# Pairing a minibinder with a strand of Sm D2

The starting design is an 82-residue minibinder that lays one strand and one helix against small nuclear ribonucleoprotein Sm D2, a core protein of the spliceosome. All structures and binding effects here are predicted by computation, and none is an experimental result.

Target sequence: MSLLNKPKSEMTPEELQKREEEEFNTGPLSVLTQSIKNNTQVLINCRNNKKLLGRVKAFDRHCNMVLENVKEIWTEVPKSGKGKKKSKPVNKDRYISKMFLRGNSVIVVLRNPLIAGK

Starting binder: GPPLPFFIVELEPTEAGFEKILRTLRTAPEEQFRKLAEAIRIQLSMSPKYRKFAEELEEKKGGSRKEIVDLIAGFLEELLNQ

Binder residues Phe7, Val9 and Leu11 form backbone hydrogen bonds with the target strand running from Ile107 to Arg111. Nearby, the binder's Phe6 and Ile8 rest on a largely hydrophobic patch. Its second helix covers the target's Leu43, Val108 and Leu110, with salt bridges to Arg47 and Lys51 of Sm D2.

Each variant is compared with the reference, the best design up to that point.

## The first helix and the loop before the strand

What does I21F do in the binder's first helix? It ranks lower. Ile21 only grazes the target's Leu110, and with phenylalanine the complex cannot be modelled reliably. The ring may disturb the binder's own packing, but no contacts are available to confirm that.

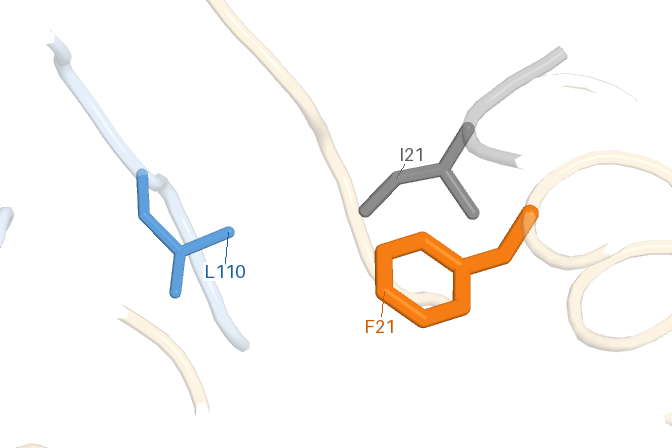
I21F beside target Leu110, with the old side chain in gray, the new one in orange and target residues in blue. Dashes in these pictures mark polar contacts in a single prediction; a bond that most other predictions lack is treated as absent in the text.

How does F6I fare, just before the strand? The modelled interaction gets much stronger, and this variant becomes the reference. Ile6 keeps the contacts with target Cys63 and Val106 and gives up the one with Ile107. Elsewhere, binder Glu31 now touches target Ile107, and binder Glu38 hydrogen-bonds to target Asn45. A smaller side chain may let the whole binder settle more comfortably.

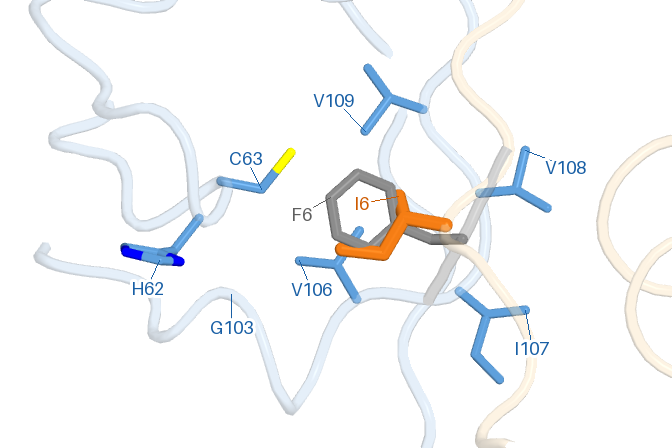
F6I among target residues including Cys63, Val106 and Ile107.

What about I6P+K35A, which alters both that loop and the second helix? The pair is predicted to be neutral and is not kept. Pro6 touches the same residues as Ile6. Ala35 gains contact with target Val108 but loses the lysine's hydrogen bonds to target Cys46 and Asn49, while binder Glu38 loses its polar links. Gains and losses may cancel.

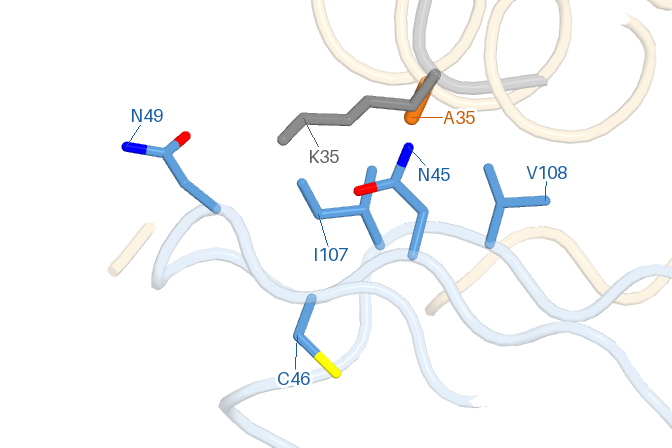
K35A with target Asn45, Cys46, Asn49, Ile107 and Val108.

## Along the strand and its flanks

Does the binder's strand accept E10Y? This variant ranks far worse. Glu10 forms a salt bridge with target Arg111 and leans on Pro113 of Sm D2, whereas the tyrosine version has no dependable binding geometry. A rigid ring is probably a poor replacement for a flexible polar chain here.

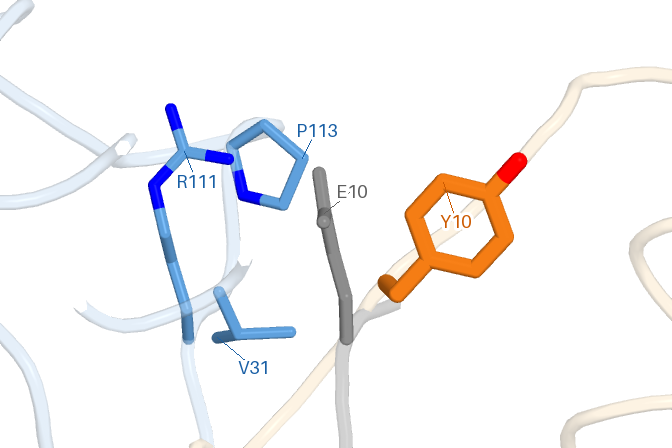
E10Y overlaid on the reference pose, near target Val31, Arg111 and Pro113.

What happens with I6M+A39F? The combination is predicted to be strongly deleterious, and the binder's placement becomes uncertain. In the reference, Ile6 meets target Cys63 and Val106, while Ala39 sits against target Leu43 and Leu110. A phenyl ring may not fit where a methyl group does, though the methionine could also contribute.

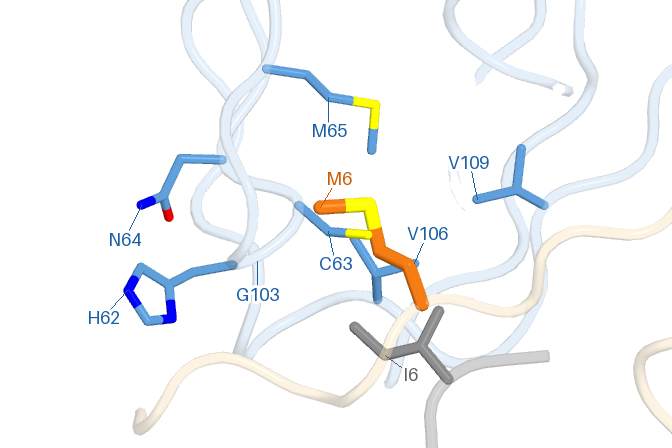
I6M overlaid on the reference pose, with target residues including Cys63, Met65 and Val106.

Does E10D, which shortens the side chain and keeps its charge, make a difference? Yes, the modelled interaction gets weaker. Asp10 still forms the salt bridge with target Arg111, but touches target Val31 in place of Pro113, and binder Tyr50 loses contact with target Ile115. Reaching the arginine with a shorter chain may shift the binder.

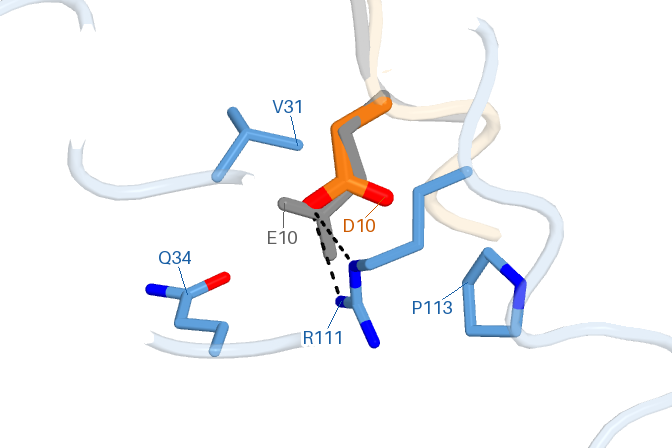
E10D with target Val31, Gln34, Arg111 and Pro113.

And E10Q, which keeps the length and removes the charge? It ranks about the same, so Glu10 stays. Gln10 hydrogen-bonds to target Arg111 and lies against both that residue and target Val31. Together, the substitutions at this position suggest that reach and a flexible polar side chain matter more than charge.

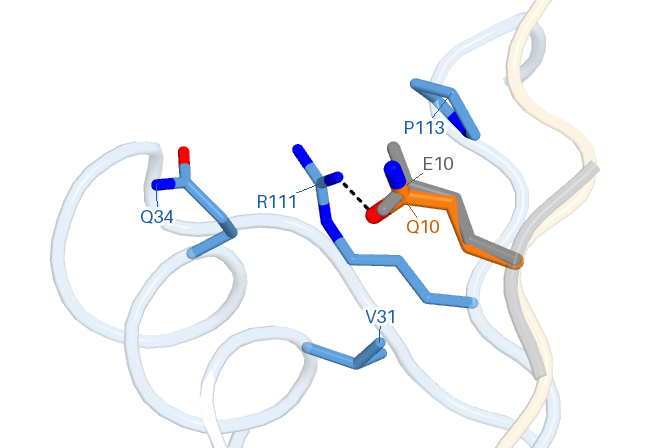
E10Q alongside target Val31, Gln34, Arg111 and Pro113.

What does E12D change in the loop after the strand? Its predicted effect is neutral, and the reference stands. Glu12 hardly reaches target Pro113, and Asp12 has no lasting contact, although binder Leu11 picks up target Leu110. Position 12 appears to be peripheral.

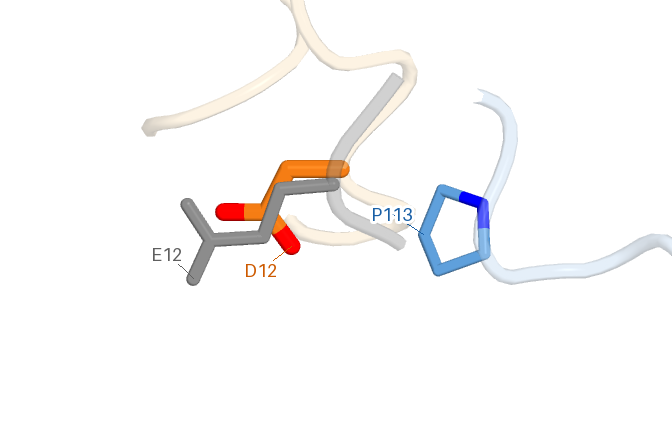
E12D near target Pro113.

## The second helix and the strand beside it

How does K35A do on its own? It ranks higher and joins Ile6 in the reference. Ala35 retains the backbone hydrogen bond to target Asn45 and the packing against target Asn45 and Ile107, and adds Val108 of Sm D2. The lysine's other hydrogen bonds disappear, as do binder Glu38's polar links and binder Gln43's bond to the backbone of target Leu110.

Close nonpolar packing and alanine's preference for helices may outweigh those losses. Since I6P+K35A is only neutral, proline seems to carry a cost in that pair.

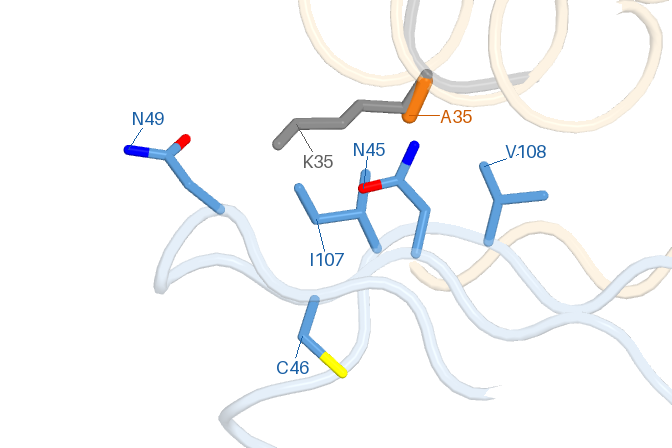
K35A among target Asn45, Cys46, Asn49, Ile107 and Val108.

What comes of L11F+I42R? The modelled interaction becomes much weaker. Phe11 keeps its backbone bond to target Arg111 and adds contact with target Leu114. Arg42 stays on target Leu43 but exchanges target Lys51 for Ile73, and binder Gln32 leaves target Ile107. A positive charge near the lysine could be unfavorable, but the contacts do not settle which substitution is responsible.

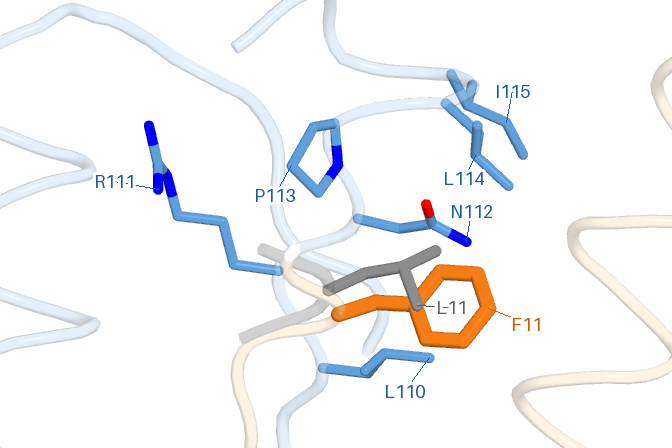
L11F beside the target stretch from Leu110 to Ile115.

Where does I6V+V9Y land? It ranks far lower. Val6 preserves the contacts of Ile6. Tyr9 maintains the backbone pairing but loses the packing that Val9 has against target Leu110. New contacts elsewhere evidently do not compensate. The tyrosine is the likelier cause, although it is not tested alone.

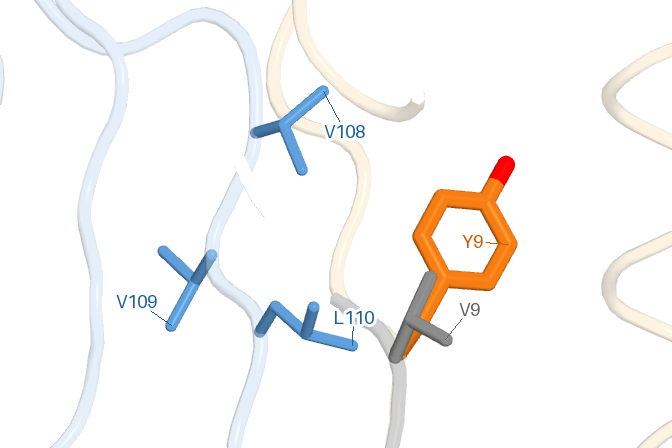
V9Y with target Val108, Val109 and Leu110.

How does the second helix respond to E38W+I42L? The prediction is strongly deleterious. Trp38 lies against target Lys51, which Glu38 only brushes in this reference, while Leu42 loses that lysine and retains target Leu43. Either the bulky ring or the altered branching might spoil the fit.

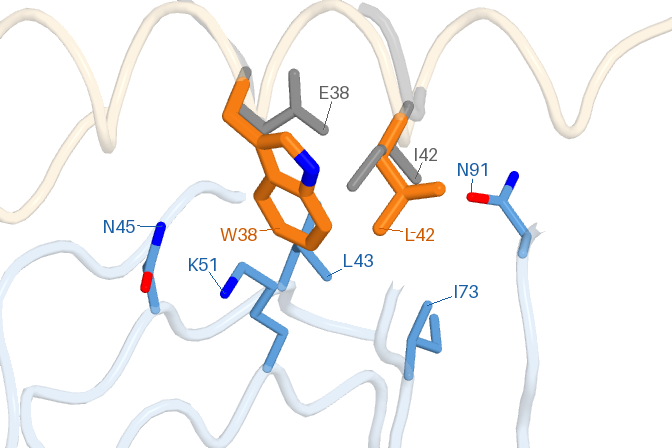
E38W+I42L with target residues including Leu43, Asn45 and Lys51.

What is the effect of I8Y on the strand? The variant ranks worse. Tyr8 keeps the isoleucine's contacts with target Leu29, Val31 and Val109 and adds target Pro28 and Cys63. Touching more residues need not mean fitting better, and this hydrophobic patch may poorly accommodate a large ring with a polar hydroxyl.

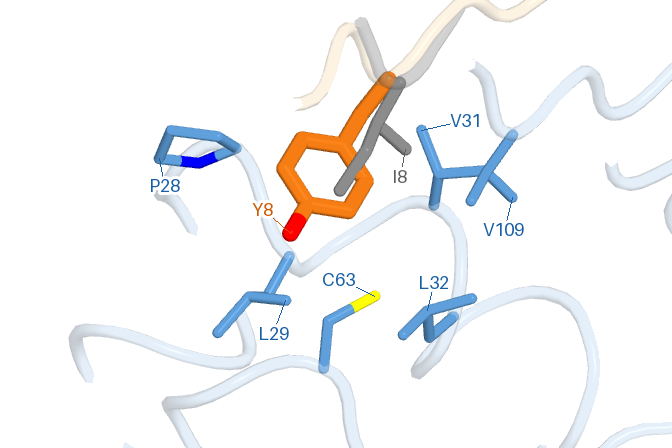
I8Y among target Pro28, Leu29, Val31, Leu32, Cys63 and Val109.

Can strand and helix each take a tyrosine, as in V9Y+A39Y? This pair ranks far worse, with no trustworthy bound arrangement. Binder Val9 and Ala39 both rest against target Leu110, so enlarging them plausibly crowds that spot. This agrees with the earlier pairs that put an aromatic residue at either position.

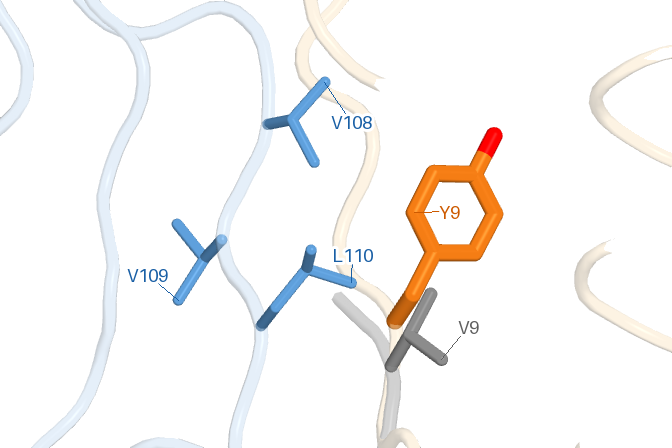
V9Y and the target strand residues Val108, Val109 and Leu110.

What does I6P+F7L do at the start of the strand? It is predicted to be beneficial, and both substitutions enter the reference. Pro6 holds on to target Cys63 and Val106. Leu7 keeps the backbone bonds to target Ile107 and Val109 and adds packing against target Val108, while binder Ile8 gains target Cys63. Because proline shows no benefit earlier, leucine is the more plausible source of the gain, though the two may cooperate.

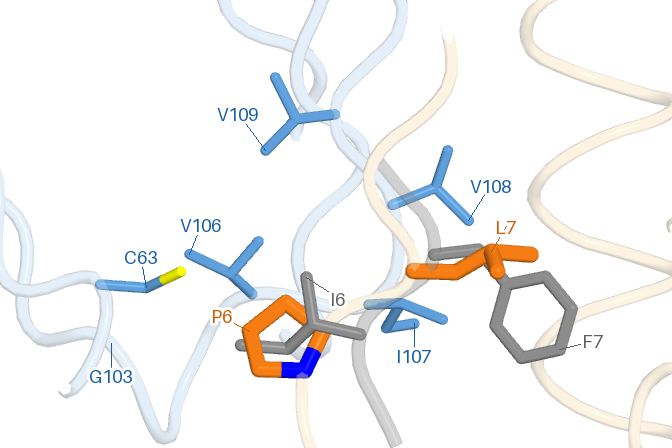
I6P+F7L with target residues including Cys63, Val106 and Val108.

Does L36F+I42V alter the helix's predicted hold? The modelled interaction is essentially unchanged, and the pair is not carried forward. Phe36 only skims target Val108, where Leu36 is well seated, and Val42 keeps target Leu43 and Lys51. Binder Glu38 regains its salt bridge, perhaps offsetting binder Gln43's lost packing on target Leu110 and lost hydrogen bond to target Asn112.

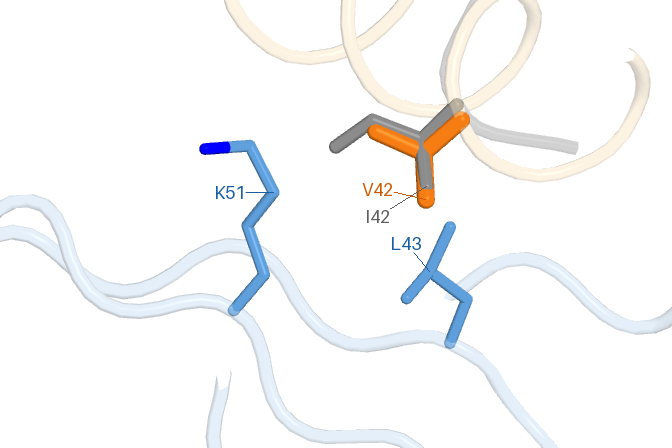
I42V beside target Leu43 and Lys51.

How does A35L+Q43Y compare? It ranks about level, leaving the reference in place. Tyr43 packs more broadly than glutamine and trades the hydrogen bond to target Asn112 for bonds to the target backbone at Gln41, Leu43 and Leu110. However, Leu35 lacks the backbone bond to target Asn45, binder Ile8 loses some packing, and binder Glu31 loses its salt bridge. Local gains seem to be paid for elsewhere.

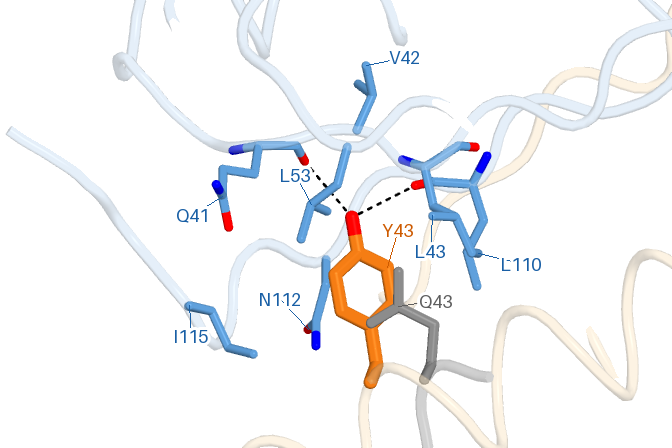
Q43Y with target residues including Gln41, Leu43, Leu110 and Asn112.

## The interface as a whole

The best design overall carries F6P+F7L+K35A relative to the start. It ranks far better than the starting design, and its interface is predicted with confidence.

Final binder: GPPLPPLIVELEPTEAGFEKILRTLRTAPEEQFRALAEAIRIQLSMSPKYRKFAEELEEKKGGSRKEIVDLIAGFLEELLNQ

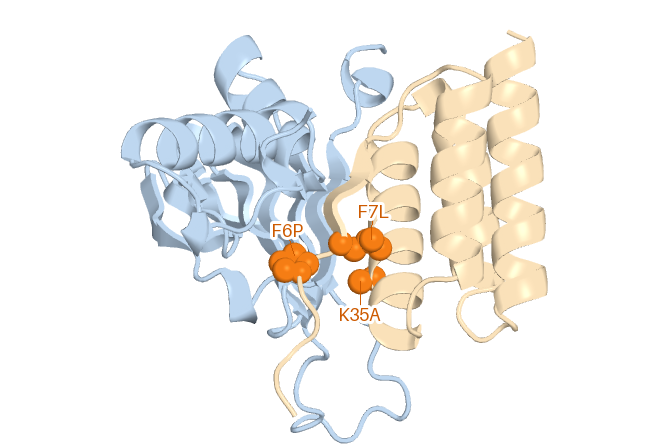
The final complex, with the target in pale blue, the binder in pale orange and side chains that differ from the start as orange spheres.

The predictions favor a binder whose backbone at positions 7, 9 and 11 pairs with the target strand from Ile107 to Arg111, supported by compact nonpolar side chains. On the binder, that means isoleucine or proline at 6 (proline together with leucine at 7), isoleucine at 8 and valine at 9. Position 10 suits glutamate or glutamine, both long and flexible partners for target Arg111.

On the binder's second helix, the models favor alanine over lysine at 35 and retain a small alanine at 39. Isoleucine or valine at 42 covers target Leu43 and Lys51, and position 43 supplies a side chain that can both pack and hydrogen-bond.

The predictions argue against aromatic residues at binder positions 6, 8, 10 and 21, and against aspartate at 10. Rings at 9 and 39 also look unfavorable, as do L11F+I42R and E38W+I42L, though that evidence comes only from paired substitutions. On this surface, a close fit appears to count for more than added bulk.